# Side-chain swaps in a nanobody against Fluviicola arsenate reductase

Target, arsenate reductase (glutaredoxin) from Fluviicola: MKTIIYHNNRCSKSREGLCILEDLGADVEIRDYLLVPPTYEELDGLLKLLKAKPLDIIRQKEEIFIEKYAGKTRTRKQWIQAMMKYPILIERPIVVRGDQAIVGRPPILIKELLDKK

Starting nanobody, numbered sequentially along the chain: QVQLVESGGGLVQPGGSLRLSCAASGFTSGFGDLNIMGWFRQAPGQGLEAVAAINVDGDRTYYADSVKGRFTISRDNSKNTLYLQMNSLRAEDTAVYYCAAARVFFSPDPGYYAYWGQGTLVTVSS

The two are predicted to dock like this:
């Protein structure tokens, strides 16, 4: 079974999360979401696994969020589309394994995910 | 708990047809939460091969080159059922066929699929 990590190598928490997965011997696949933005279906499925609203995984301190999105009311679909358009808005790391997903903040939560079957 | 149960396998002559069904149950939010469903097969002494996959809306499909034009994947979300129509069957289609489901990633790689059926045997022989 694959363990997929939404990874940004410039993010220390994302690097720490990847190290945890590798140290535990997981079959790791890196999702380079900045290079290949997620599709709507991918984000919709991810949010359902996380049991999260779009704003729960949007990095609201990003300059592009403040400039274009802050203080505006948007639908769930519109927030998902914002993450597709500006993938830098997506919180990282996010780890997916089977029917479970977690935001790896703090990164130790990734170990807890792998301990579940 | 999500459960997948295949049916419709059996013995058929070359050139014949079969229709496989996969009944899905045990959802918390319904069949639409299985965003990706697919058929995999394993022939004797072979690894697991992706046969076909379909997304929840039916607007994305995958077919292995070996089955294109002969097999059709479909799903009926109102009946929680995945189908594989297999036409022009050949001896090399003999395998155990598995229904599988994933929630996030559309892929022919079995490593993305969280839920699996027990399999149904298809034998194509003279």

All structures and binding effects described here were computed, not measured.

## Round 1: Gly111 to Ser

With the binder's Gly111 swapped to Ser, predicted binding was greatly diminished. This CDR3 glycine had formed a backbone-to-backbone hydrogen bond with target Lys2, and the variant could not be placed reliably on the target. Glycine, having no side chain, may have allowed the close approach or loop shape that this bond required.

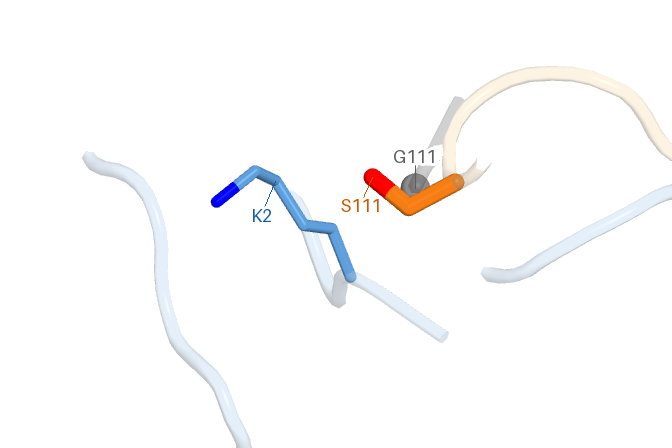
Gly111 to Ser is shown beside target Lys2, with the old side chain gray, the new one orange and the target blue. Throughout, dashed lines are the polar contacts of just the one model drawn; only those that persist from model to model count as bonds in the text.

## Round 2: Val104 to Phe

Compared with the parent sequence, still the starting nanobody, the binder carrying Val104 to Phe showed a large loss of predicted affinity. This CDR3 valine had rested against Glu42, Gly45 and Leu49 on a target helix. Phenylalanine left the binding mode uncertain, perhaps because its ring needed more room than the helix surface offered.

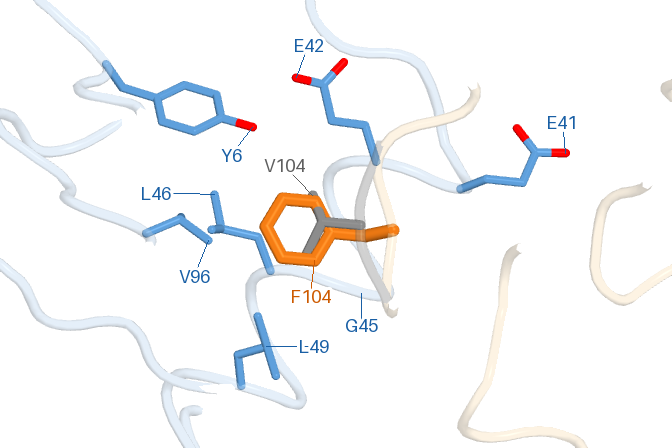
Val104 to Phe appears among target residues including Glu42, Gly45 and Leu49.

## Round 3: Asp33 to Trp

Asp33 to Trp was a probable impairment to modelled binding. The aspartate, in CDR1, had formed a salt bridge with target Lys48. Bulky, neutral tryptophan cannot pair charges, which may explain why no dependable complex emerged.

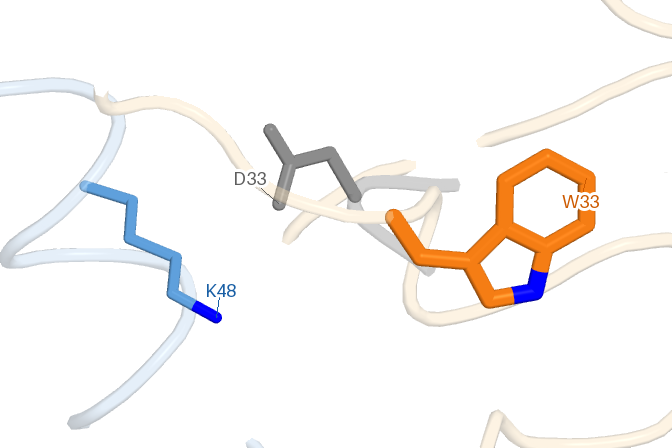
Asp33 to Trp is shown next to target Lys48.

## Round 4: Phe105 to Val and Gly111 to Arg

The mutant combining Phe105 to Val and Gly111 to Arg had diminished predicted binding. In CDR3, Phe105 had lain against target Ile4, Tyr6, Glu42 and Val96, a largely hydrophobic patch suited to an aromatic ring. The variant had no trustworthy placement. Valine may have underfilled the patch, or arginine may have disturbed the backbone bond to target Lys2.

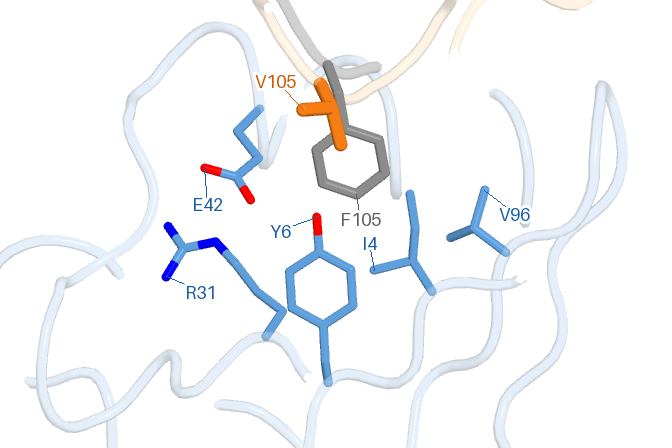
Phe105 to Val is shown with target Ile4, Tyr6, Arg31, Glu42 and Val96.

## Round 5: Arg103 to Met

Relative to the parent sequence, the binder carrying Arg103 to Met showed a large gain in predicted affinity. Arginine at this CDR3 position had leaned on target Leu49, whereas methionine covered both Leu49 and Lys48, although binder Phe105 lost contact with target Val96. A neutral, hydrophobic chain plausibly suited the leucine while removing a positive charge from beside the lysine. The swap was carried forward.

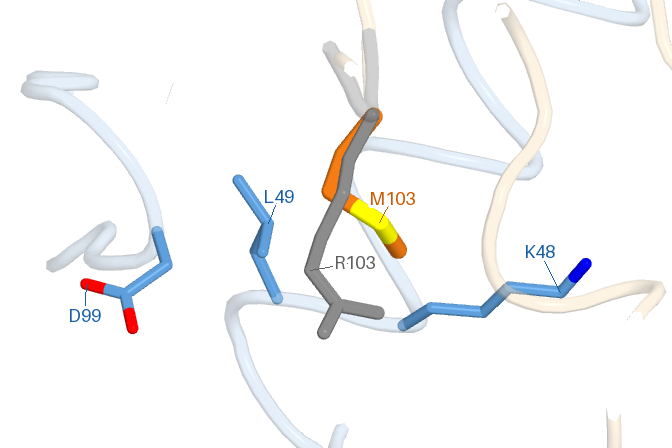
Arg103 to Met appears with target Lys48, Leu49 and Asp99.

## Round 6: Phe106 to His

Phe106 to His was a probable severe impairment to computed binding. This CDR3 phenylalanine had only grazed target Glu41, yet the histidine variant found no convincing position on the target. So faint a contact did not explain the loss, though the hydrophobic ring may have supported the loop's shape.

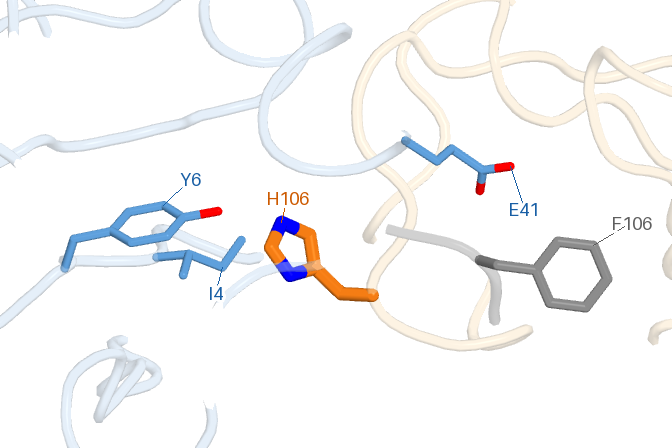
Phe106 to His is laid onto the parent sequence's pose, near target Ile4, Tyr6 and Glu41.

## Round 7: Met103 to Ile

With Met103 swapped to Ile, predicted binding was essentially preserved. Isoleucine kept the contact with target Leu49 and traded Lys48 for Gly45, while binder Phe105 regained target Val96. This suggested that an uncharged, hydrophobic side chain mattered more than reaching the lysine. The parent sequence kept methionine.

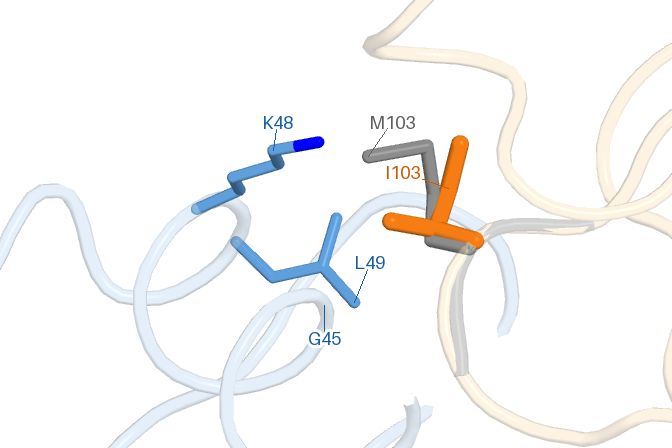
Met103 to Ile is shown against target Gly45, Lys48 and Leu49.

## Round 8: Tyr112 to Met

Compared with the parent sequence, the binder carrying Tyr112 to Met lost predicted affinity. This CDR3 tyrosine had spanned target Lys2, Ile4 and Glu29 and hydrogen-bonded to the glutamate, while methionine reached only Ile4. New packing of binder Asn55 against target Glu41, and binder Phe105 against target Val96, apparently could not replace the ring and its hydroxyl.

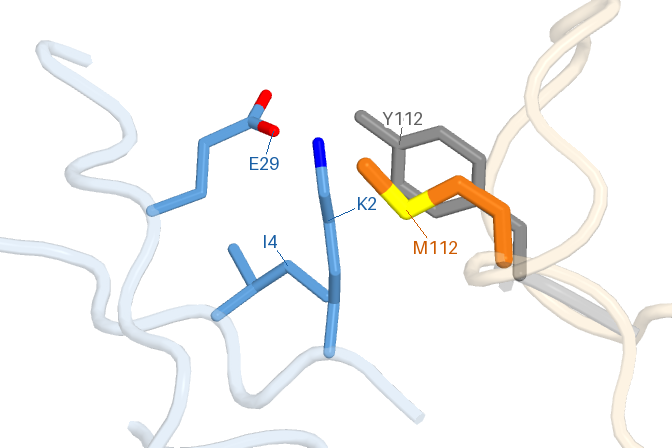
Tyr112 to Met appears beside target Lys2, Ile4 and Glu29.

## Round 9: Arg60 to Tyr

Arg60 to Tyr was a probable major setback for predicted binding. The CDR2 arginine had made only marginal contact with target Glu41, and tyrosine left the complex poorly defined. Longer-range attraction to the acidic stretch of the target helix may have mattered, but direct contacts did not account for the result.

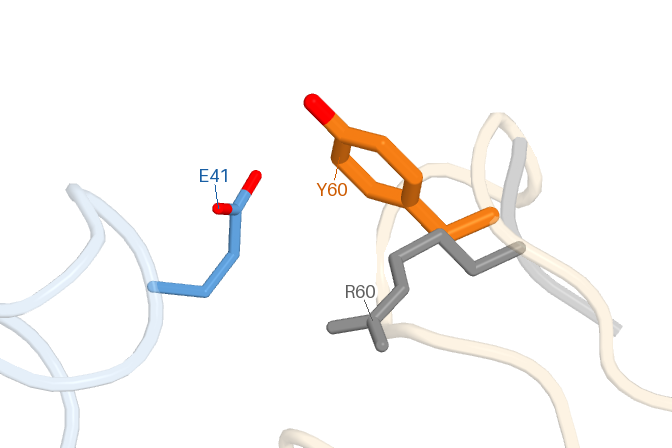
Arg60 to Tyr is shown near target Glu41.

## Round 10: Tyr112 to Ile and Ala114 to Gln

In the mutant with Tyr112 to Ile and Ala114 to Gln, predicted binding was sharply diminished. The small CDR3 alanine had nestled against Gly98 and Asp99 in a target loop, and the variant could not be positioned with confidence. Glutamine may have crowded that loop, and isoleucine could not offer tyrosine's hydrogen bond to target Glu29. Their effects could not be separated.

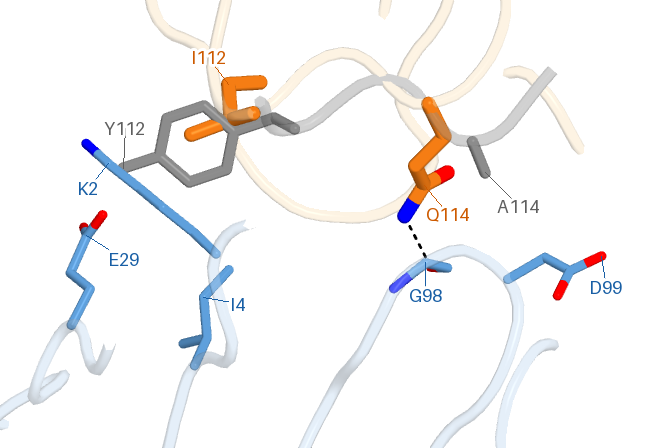
Tyr112 to Ile and Ala114 to Gln appear with target Lys2, Ile4, Glu29, Gly98 and Asp99.

## Round 11: Gly30 to Tyr

Against the parent sequence, the binder carrying Gly30 to Tyr gained predicted affinity. The CDR1 glycine had made no consistent contact, and tyrosine merely brushed target Lys48. However, binder Phe31 gained packing and a backbone hydrogen bond with that lysine, and binder Asn35 hydrogen-bonded to target Asp44. Binder Tyr115 lost its hydrogen bond to target Asp99. The benefit seemed indirect, perhaps through a resettling of CDR1, and Tyr30 joined the parent sequence.

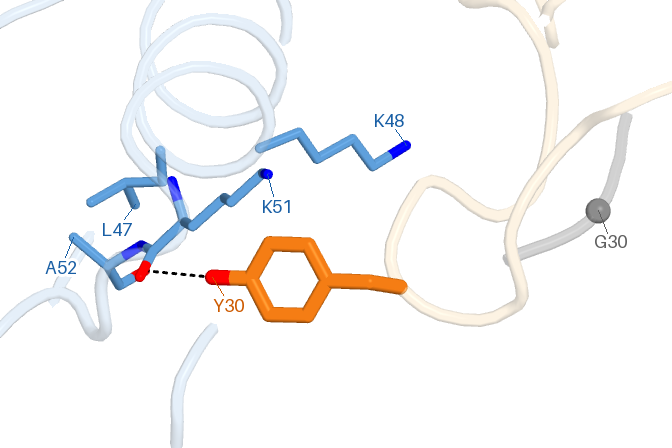
Gly30 to Tyr is shown near target Leu47, Lys48, Lys51 and Ala52, with the old binder laid onto the new pose.

## Round 12: Gly111 to Gln and Tyr112 to Gln

Gly111 to Gln with Tyr112 to Gln was a probable large impairment to modelled binding. Binder Gln111 lacked the backbone bond to target Lys2, while Gln112 lost target Glu29 and only skimmed Lys2 and Ile4. The salt bridge from binder Asp109 to target Lys2 also disappeared. This end of CDR3 seemed to have loosened, despite a new backbone hydrogen bond between binder Asp33 and target Lys48 and new packing between binder Val104 and target Leu46.

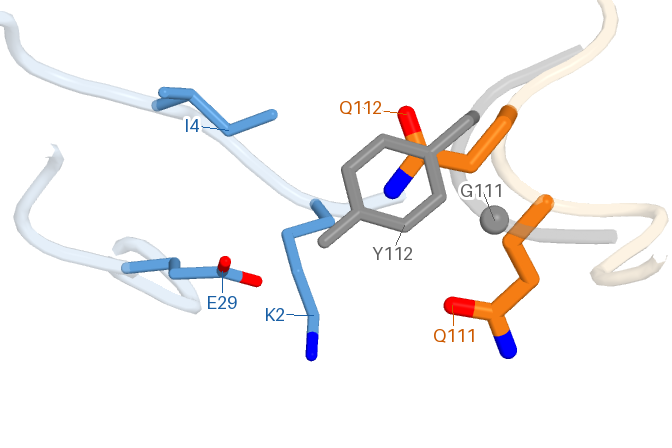
Gly111 to Gln and Tyr112 to Gln are shown with target Lys2, Ile4 and Glu29.

## Round 13: Gly32 to Ser and Asp57 to His

The mutant pairing Gly32 to Ser with Asp57 to His had enhanced predicted binding. Position 32, in CDR1, made no lasting target contact before or after. In CDR2, His57 lightly touched target Glu41, where aspartate had no steady partner. Removing a negative charge near that glutamate may have helped, or serine may have steadied CDR1, but neither swap was tested alone. Both were kept, although binder Phe31 lost its backbone bond to target Lys48.

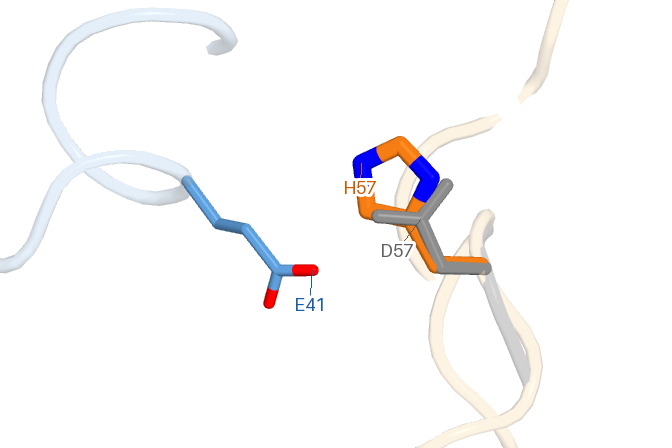
Asp57 to His appears beside target Glu41.

## Round 14: Tyr30 to Glu and Val104 to Gln

Compared with the parent sequence, the binder carrying Tyr30 to Glu and Val104 to Gln showed a steep loss of predicted affinity. Tyr30 had by then settled against target Lys51, and Val104 still met target Glu42, Gly45 and Leu49. No reliable binding mode remained. A longer, polar side chain at 104 may have fitted the helix poorly, though losing the tyrosine ring could also have contributed.

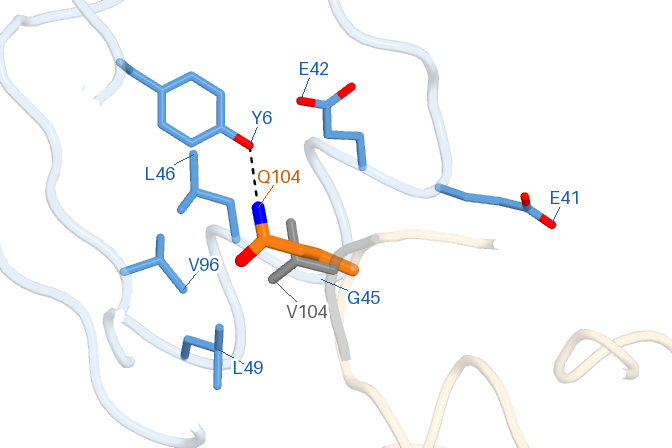
Val104 to Gln is shown among target residues including Glu42, Gly45 and Leu49.

## Round 15: Tyr115 to Gln

Tyr115 to Gln was a probable severe impairment to predicted binding. The CDR3 tyrosine had rested against target Asp99. Glutamine hydrogen-bonded to that residue instead, and binder Asn35 lost its bond to target Asp44. A hydrogen bond, which must compete with water, was apparently a poor substitute for the ring's broad surface.

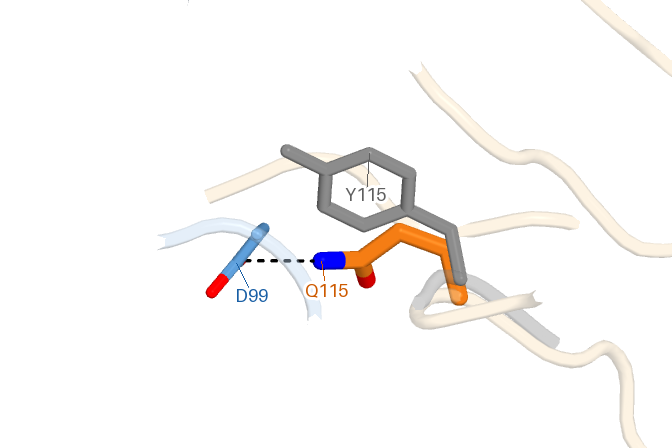
Tyr115 to Gln appears next to target Asp99.

## Round 16: Asn55 to His

With Asn55 swapped to His, predicted binding was diminished. This CDR2 asparagine, initially hydrogen-bonded to target Glu41, only brushed it in the parent sequence. Histidine made fuller contact with the glutamate, so the contacts did not explain the decline. Asparagine was retained.

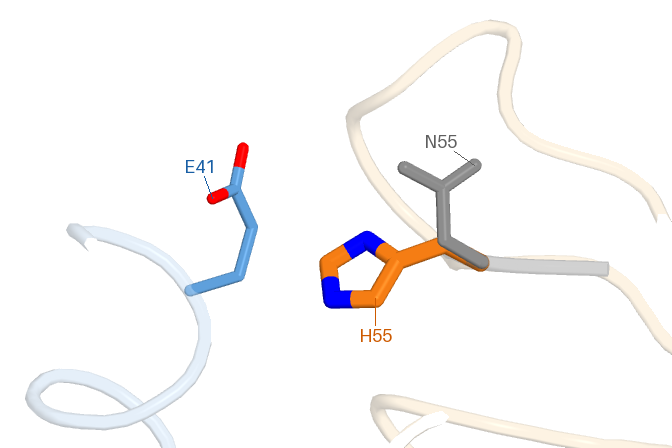
Asn55 to His is shown beside target Glu41.

## The final design and what the target wants

The best design carried Gly30 to Tyr, Gly32 to Ser, Asp57 to His and Arg103 to Met. Its interface was confidently modelled, and its predicted binding was far better than the starting nanobody's.

Final sequence: QVQLVESGGGLVQPGGSLRLSCAASGFTSYFSDLNIMGWFRQAPGQGLEAVAAINVHGDRTYYADSVKGRFTISRDNSKNTLYLQMNSLRAEDTAVYYCAAAMVFFSPDPGYYAYWGQGTLVTVSS

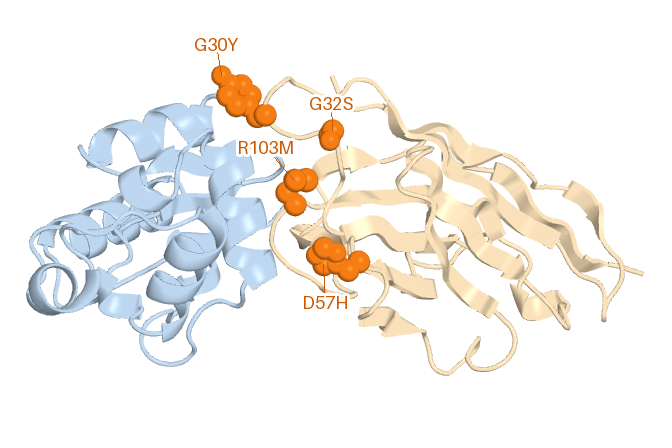
The final complex is shown with the target pale blue, the binder pale orange and the side chains that differ from the start as orange spheres.

The predictions favored an interface carried mainly by CDR3. Along the target helix, they preferred hydrophobic methionine or isoleucine at binder position 103 and compact valine at 104, while the ring of binder Phe105 covered target Ile4, Tyr6 and Val96. Around target Lys2, the favored binder supplied a salt bridge from Asp109, a backbone hydrogen bond from Gly111 and packing from Tyr112, which also hydrogen-bonded to target Glu29. The binder's small Ala114 and aromatic Tyr115 met the target loop at Asp99.

In CDR1, the favored design placed Tyr30 and Phe31 against target Lys51 and Lys48, respectively, with polar Asn35 bonding to target Asp44 and Lys48. Binder Ser32 and His57 were supported only as a pair.

The predictions argued against arginine at binder position 103, larger side chains at 104, and giving up Gly111, Asp33 or the tyrosines at 112 and 115. They also favored keeping binder Asn55, Arg60 and Phe106, where a light contact did not mean that a swap came free.